# Substitutions in a nanobody against a DUF1508 protein

The target is a DUF1508 domain-containing protein from Stappiaceae: MKTTWKRTSPDRDNDGTATTNALPGISARVYLENGGRHWYWFVNGKAAISRGQEDTKDGAKAAVEAEFERIAAER

The starting nanobody, numbered sequentially along its chain: QVQLVESGGSLVQPGGSLRLSCAASGRYLRAYAIGWFRQAPGKEREFVAAIFLVTGRKNYADSAKGRFTLSRDNTKNTVYLQMNSLKPDDTAVYYCAASRVGIVELSESDVNYWGQGTQVTVSS

Folding the sequences together gives this model.
């Protein structure tokens, strides 16, 4: 499974969006809490699927990628 | 799907210690937070502690902080709850729980799979 990450805005490094061709209609976002120290992550389809919080950007991205793998395996 | 089997519940004296185990089986376990809730007689089931397996992030309810410690055995997919300085108020059925939500504190509605529960009794 290939996950595609991109910045949600081209000029920001603290807000990213992910998709994968293996999961049409599923997307994810990670972003740094405004003024904070925590990275939020969200995975959505037609409705919210899962969410969480990590101490680092890489942790939030790892959470998203693990969730994409779980969703693909359960379909 | 995920299956959870708790063990280690016992009768202990106040001030004692006890270690609970939750053996998890299933596919893609690393995408789950695995942890513990408890339910005392006449009370709602409440969050105790959880670990998000992919990142190792641990979260504790205020009632557990300083006395309870989560750990895991990466080779066995087993999560442990070490409970120290036990009080009568800790008497409850302890449930292992698995959730695909990785937030600081889980609610019952966040839980996808429950274990059967193990009884902990703290009494003189």
């Amino acid at each position: 499974m290939k996950t595609t990450w991109k910045r949600t805005s081209p000029d920001r490094d603290n807000d990213g969006t992910a998709t994968t061709n293996a999961l049409p209609g599923i997307s994810a976002r990670v972003y740094l809490e405004n003024g904070g120290r925590h990275w939020y992550w969200f995975v959505n389809g037609k409705a919210a699927i899962s969410r969480g919080q990590e101490d680092t950007k890489d942790g939030a991205k790892a959470a998203v990628e693990a969730e994409f793998e779980r969703i693909a395996a359960e379909r | 799907q995920v299956q959870l089997v708790e063990s280690g519940g016992s009768l202990v004296q106040p001030g004692g210690s006890l270690r609970l185990s939750c053996a998890a089986s299933g596919r893609y376990l690393r995408a789950y937070a695995i942890g513990w809730f408890r339910q005392a007689p006449g009370k709602e089931r409440e969050f105790v502690a959880a670990i998000f397996l992919v990142t190792g992030r641990k979260n504790y309810a205020d009632s557990a902080k300083g006395r309870f410690t989560l750990s895991r055995d990466n080779t066995k997919n087993t999560v442990y709850l070490q409970m120290n300085s036990l009080k009568p108020d800790d008497t409850a059925v302890y449930y292992c729980a698995a959730s695909r939500v990785g937030i600081v504190e889980l609610s019952e509605s966040d839980v996808n799979y429950w274990g059967q529960g193990t009884q902990v009794t703290v009494s003189s």

All structures and binding outcomes here come from computation rather than measurement.

1. What happens when the binder takes A31->G in CDR1 and R57->S in CDR2? Result: The variant is predicted to bind far worse, with no reliable placement on the target. In the parent sequence, A31 rests against the target's helical A66 and R70, while R57 touches target E54 and forms a salt bridge with D55. Shortening either side chain could remove needed support.

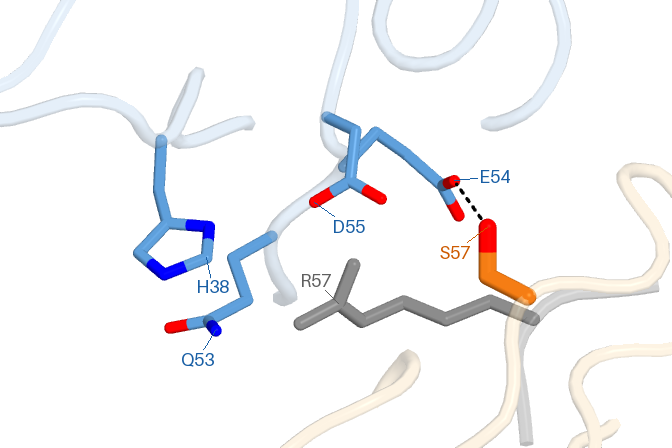
R57->S, with the old side chain gray, the new one orange and target H38, Q53, E54 and D55 blue. The close-ups each come from a single predicted structure, whose polar contacts are dashed; the discussion ignores those that don't recur across predictions.

2. How about Y28->E in CDR1 with G102->L in CDR3? Result: Predicted binding is worse. Binder E28 still meets target E69, R70 and A73, and L102 retains the backbone hydrogen bonds to target R51 and Q53. However, L102 now touches target W41, while binder F52 loses W41 and A63, suggesting that leucine crowds out the ring.

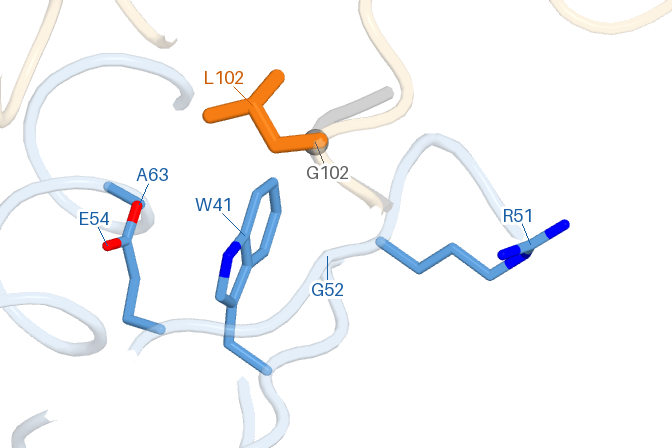
G102->L beside target W41, R51, G52, E54 and A63.

3. What do V54->D and T55->D do in CDR2? Result: This pair is expected to bind far worse, and its position is uncertain. The parent sequence sets V54 against target A62, A63 and A66, and T55 hydrogen-bonds to target E54. Negative charges probably suit neither the nonpolar alanine patch nor the neighboring glutamate.

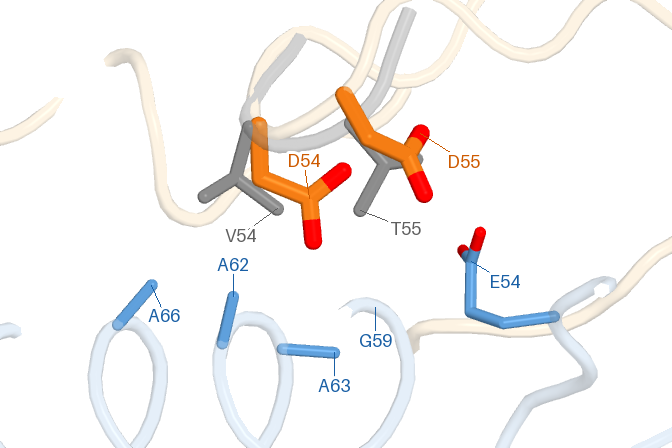
V54->D and T55->D laid onto the parent pose, near target E54, G59, A62, A63 and A66.

4. How does CDR2 respond to F52->T and T55->K? Result: The prediction is far worse binding, without a dependable complex. Lysine might seem a match for target E54, but it replaces a threonine already hydrogen-bonded there. The binder also gives up its ring against target W41 and A63, so either substitution could be responsible.

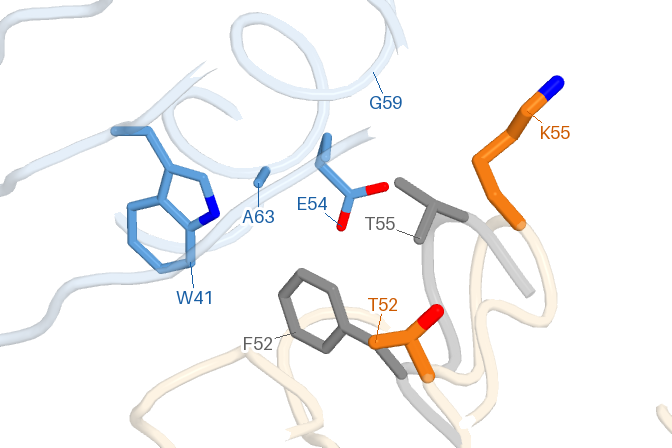
T55->K and F52->T laid onto the parent pose, near target W41, E54, G59 and A63.

5. What follows from Y32->N in CDR1 and I103->V in CDR3? Result: Modelled binding is far worse, and no clear pose emerges. Binder Y32 lies against target R70 and hydrogen-bonds to E74, while I103 contacts target R51. The shorter replacements may not reach these partners.

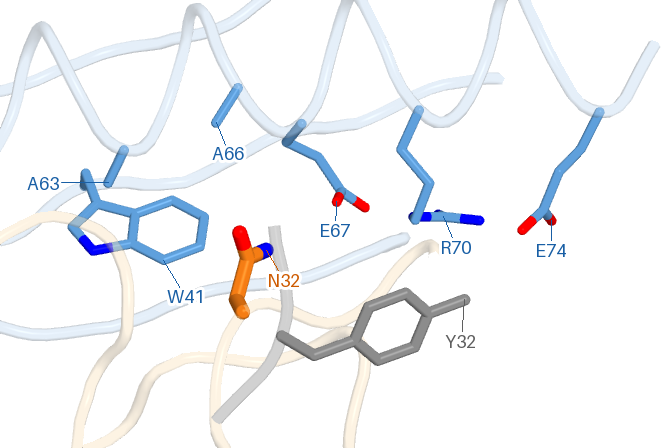
Y32->N laid onto the parent pose, with target residues including E67, R70 and E74.

6. What if F52->L is paired with I103->D? Result: The variant is predicted to bind far worse and cannot be placed reliably. Leucine stays hydrophobic but offers target W41 no aromatic face. Aspartate could in principle pair with target R51, yet it sacrifices isoleucine's nonpolar contact there.

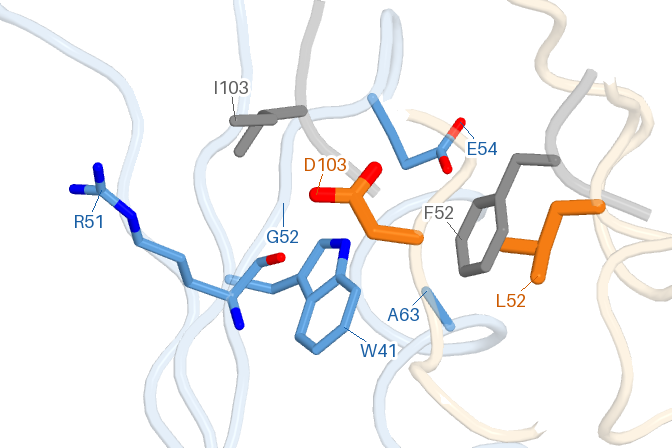
F52->L and I103->D beside target W41, R51, G52, E54 and A63.

7. How do V54->T and R57->K fare in CDR2? Result: Far worse binding is predicted, with the arrangement unresolved. Lysine preserves the positive charge that pairs with target D55. Threonine matches valine in size but brings a hydroxyl to the target's alanine patch, a plausible cost that this pair cannot isolate.

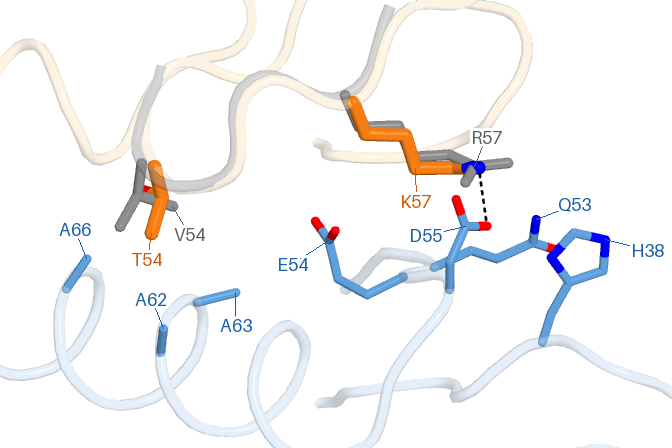
R57->K and V54->T near target Q53, E54, D55, A62, A63 and A66.

8. And if V54->T comes with D110->G in CDR3? Result: Again the computed binding is far worse, with no trustworthy pose. Binder D110 has no consistent target contact in the parent sequence. Suspicion therefore falls on the recurring threonine, although glycine could also loosen CDR3.

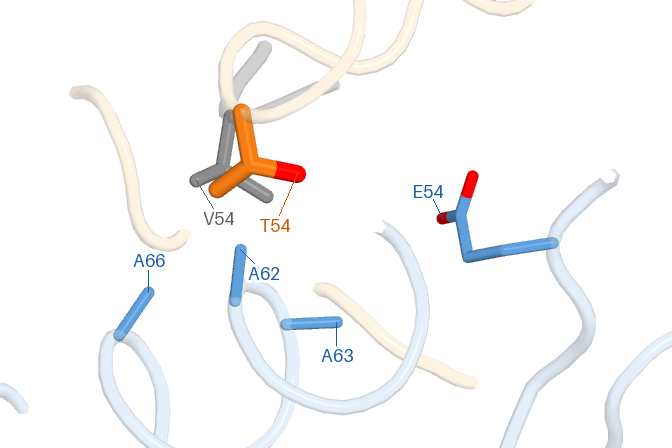
V54->T beside target E54, A62, A63 and A66.

9. What is the effect of A31->S with G102->E? Result: The variant is expected to bind worse. Binder S31 keeps alanine's contacts with target A66 and R70. E102 retains its backbone bonds and adds a hydrogen bond to target W41, but sits against the negatively charged target E54. Repulsion may outweigh the new bond, and binder V54 also loses target A63.

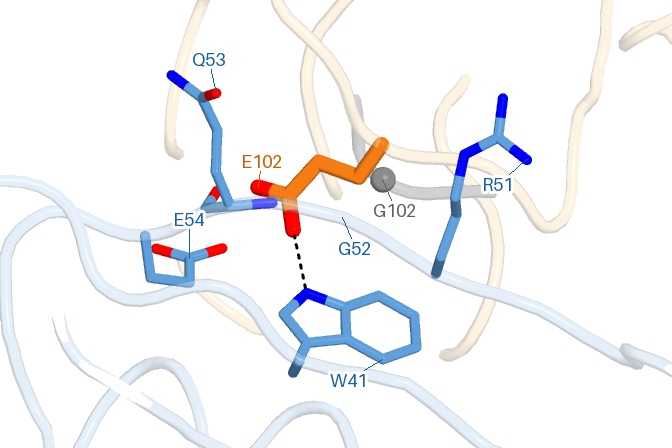
G102->E beside target W41, R51, G52, Q53 and E54.

10. Where do V54->A and D110->G lead? Result: Predicted binding is far worse, and the pose is indeterminate. Alanine is nonpolar but may be too short to cover target A62, A63 and A66 as valine does. Because D110->G recurs, it too remains a possible cause.

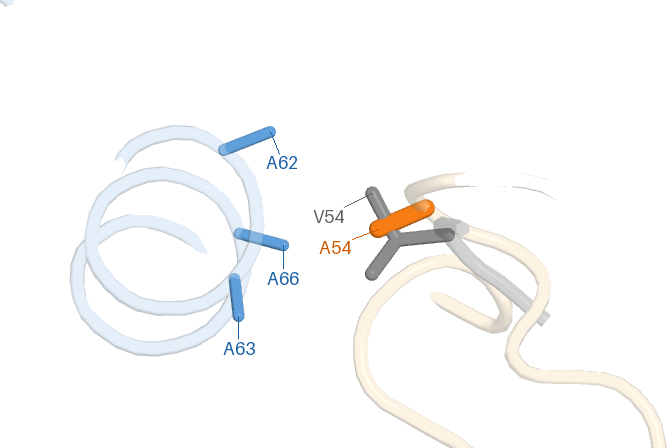
V54->A beside target A62, A63 and A66.

11. What comes of combining Y28->T with R57->K? Result: This variant is predicted to bind better and becomes the parent sequence. Binder T28 keeps target R70 but releases E69 and A73, so tyrosine's broad coverage appears dispensable. K57 maintains the contact with target E54 and the salt bridge to D55, and adds Q53. Either substitution may supply the gain, and lysine's acceptance here points toward V54->T as the problem in variant 7.

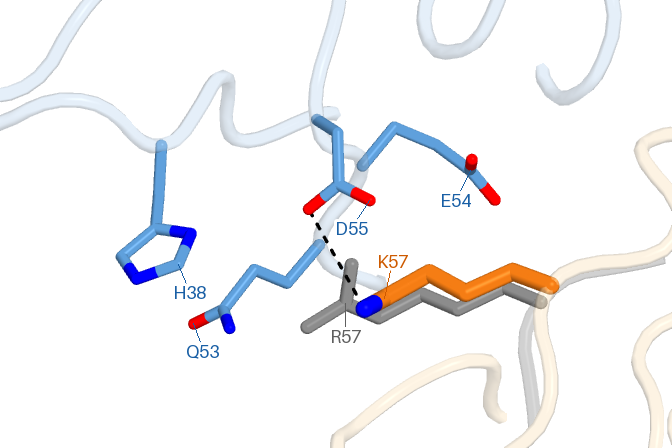
R57->K beside target H38, Q53, E54 and D55.

12. How does the binder take to A31->I and G102->L? Result: It is modelled to bind far worse, without a convincing placement. Both substitutions add bulk where small residues meet the target, A31 at the helix bearing A66 and R70, and G102 along the strand bearing R51 and Q53. Crowding is a likely explanation.

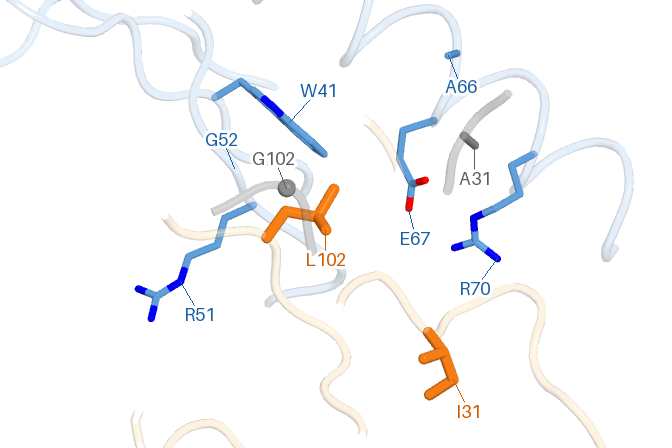
G102->L and A31->I near target W41, R51, G52, A66, E67 and R70.

13. What about R30->M in CDR1 with I103->G in CDR3? Result: Predicted binding is far better, and both substitutions enter the parent sequence. Binder M30 only grazes target A66 and lacks arginine's salt bridge to E69. G103 trades contact with target G52 for a light brush against Q53 and E54. Elsewhere, binder K57 gains a hydrogen bond to the target Q53 backbone and D110 forms a salt bridge with target R51, though V54 loses target A63. Glycine may let CDR3 settle differently, but the substituted residues' own contacts do not explain the gain.

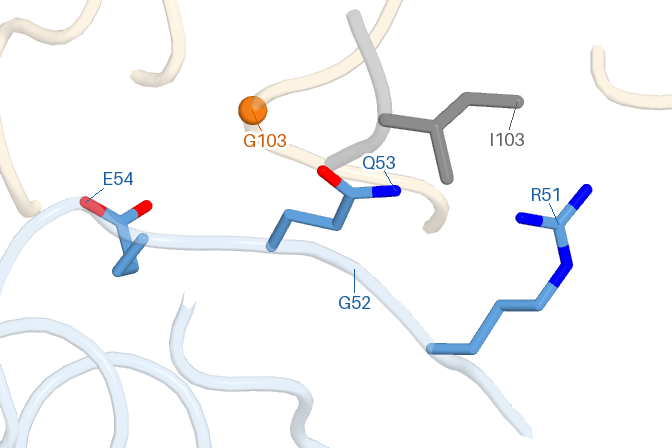
I103->G beside target R51, G52, Q53 and E54.

14. What happens with V54->Y in CDR2 and V104->S in CDR3? Result: The variant is expected to bind far worse, and its pose cannot be established. Tyrosine may be too large for valine's place against target A62 and A66. Serine, meanwhile, removes the nonpolar surface that binder V104 presents to target Q53.

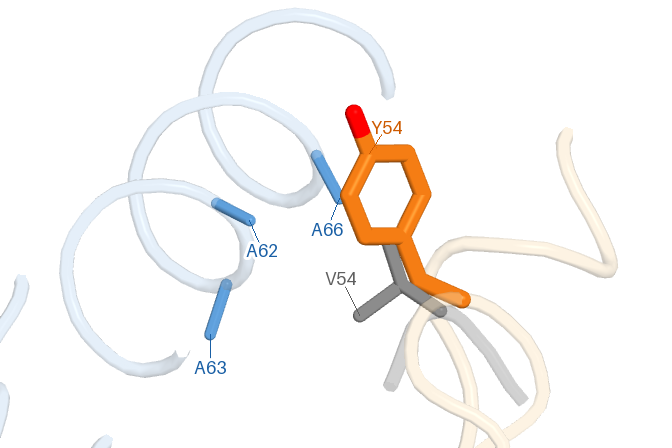
V54->Y beside target A62, A63 and A66.

15. How do K57->L in CDR2 and R100->Q in CDR3 affect binding? Result: The prediction is far worse. Binder Q100 removes a positive charge near target R70 and hydrogen-bonds to the target I49 backbone, both seemingly helpful. L57, however, loses the salt bridge to target D55 and the bond to Q53's backbone, probably the greater cost.

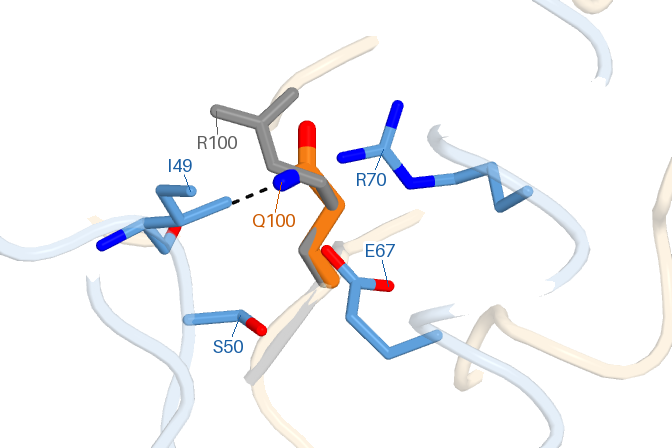
R100->Q beside target I49, S50, E67 and R70.

16. What if CDR3 carries G102->D and V104->P? Result: Computed binding is far worse, and the binder shifts. D102 loses the backbone pairing with target R51 and Q53 and only skims A48 and I49. P104 has no lasting contact, and binder V101 and K57 lose their holds on target R51 and Q53, respectively. Replacing glycine or introducing proline could disfavor the loop shape that pairing needs.

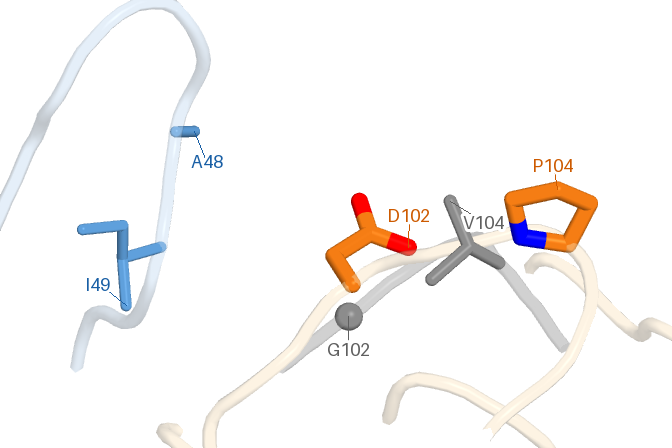
G102->D and V104->P near target A48 and I49, with the parent laid onto the new pose.

17. How does V101->Q with G102->L turn out in CDR3? Result: Far worse binding is predicted, with no reliable complex. Glutamine puts a polar group where binder V101 leans on target R51. Leucine may again crowd the space by target W41, though neither effect is isolated.

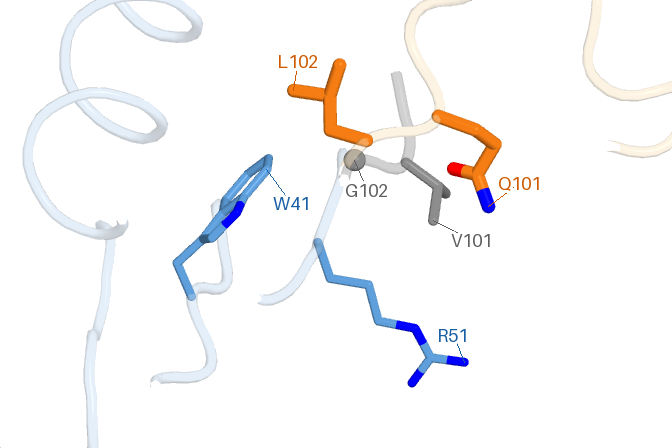
G102->L and V101->Q beside target W41 and R51.

18. What do F52->R and V54->I bring to CDR2? Result: The variant is predicted to bind far worse. Binder R52 keeps target W41 but loses A63, while I54 keeps target A62 and exchanges A66 for A63. Binder K57 moves against target D55, losing its Q53 hydrogen bond and E54 contact. Added charge or bulk may disturb how the loop sits.

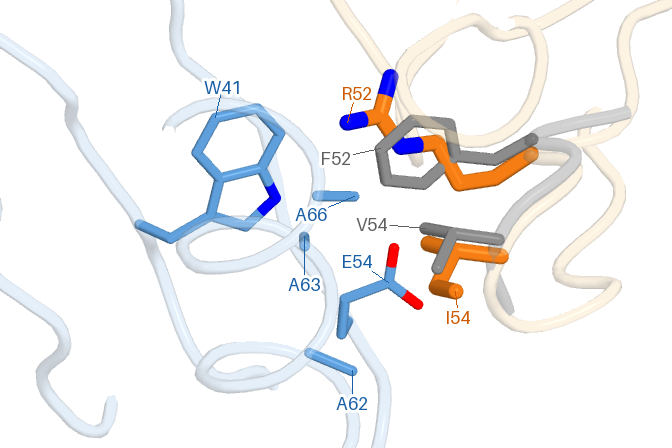
F52->R and V54->I near target W41, E54, A62, A63 and A66.

The best design is variant 13, which carries Y28->T, R30->M, R57->K and I103->G and is predicted to bind far better than the start: QVQLVESGGSLVQPGGSLRLSCAASGRTLMAYAIGWFRQAPGKEREFVAAIFLVTGKKNYADSAKGRFTLSRDNTKNTVYLQMNSLKPDDTAVYYCAASRVGGVELSESDVNYWGQGTQVTVSS

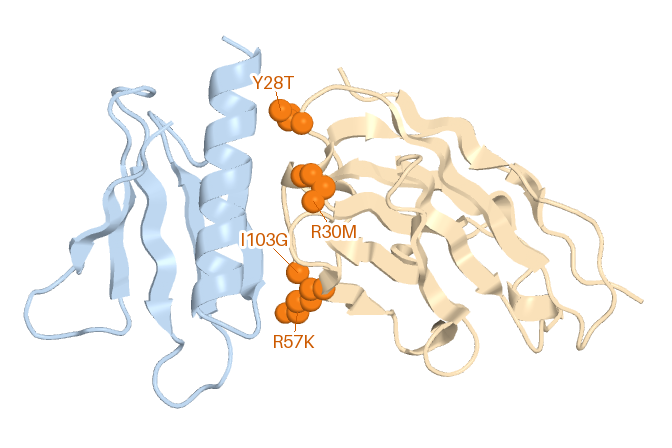
The final complex, with the target pale blue, the binder pale orange and side chains that differ from the start as orange spheres.

The predictions favor a binder that grips both the target's helix and the strand running through R51 and Q53. Since substitutions came in pairs, individual preferences remain inferences. On the helix side, they favor a small A31, aromatic Y32 against target R70, aromatic F52 against target W41 and A63, and compact, nonpolar V54 on the alanine patch. Threonine suffices at binder position 28, and position 30 need not form a salt bridge.

Along the strand, the predictions favor binder T55 hydrogen-bonding to target E54, positive K57 beside target D55, and negative D110 beside target R51. Binder G102 supplies the backbone pairing, with flexible G103 next to it and nonpolar V101 and V104 against target R51 and Q53. They disfavor bulk or negative charge at binder position 102, changes of size or polarity at 54, and losing the ring at 52 or the positive charge at 57.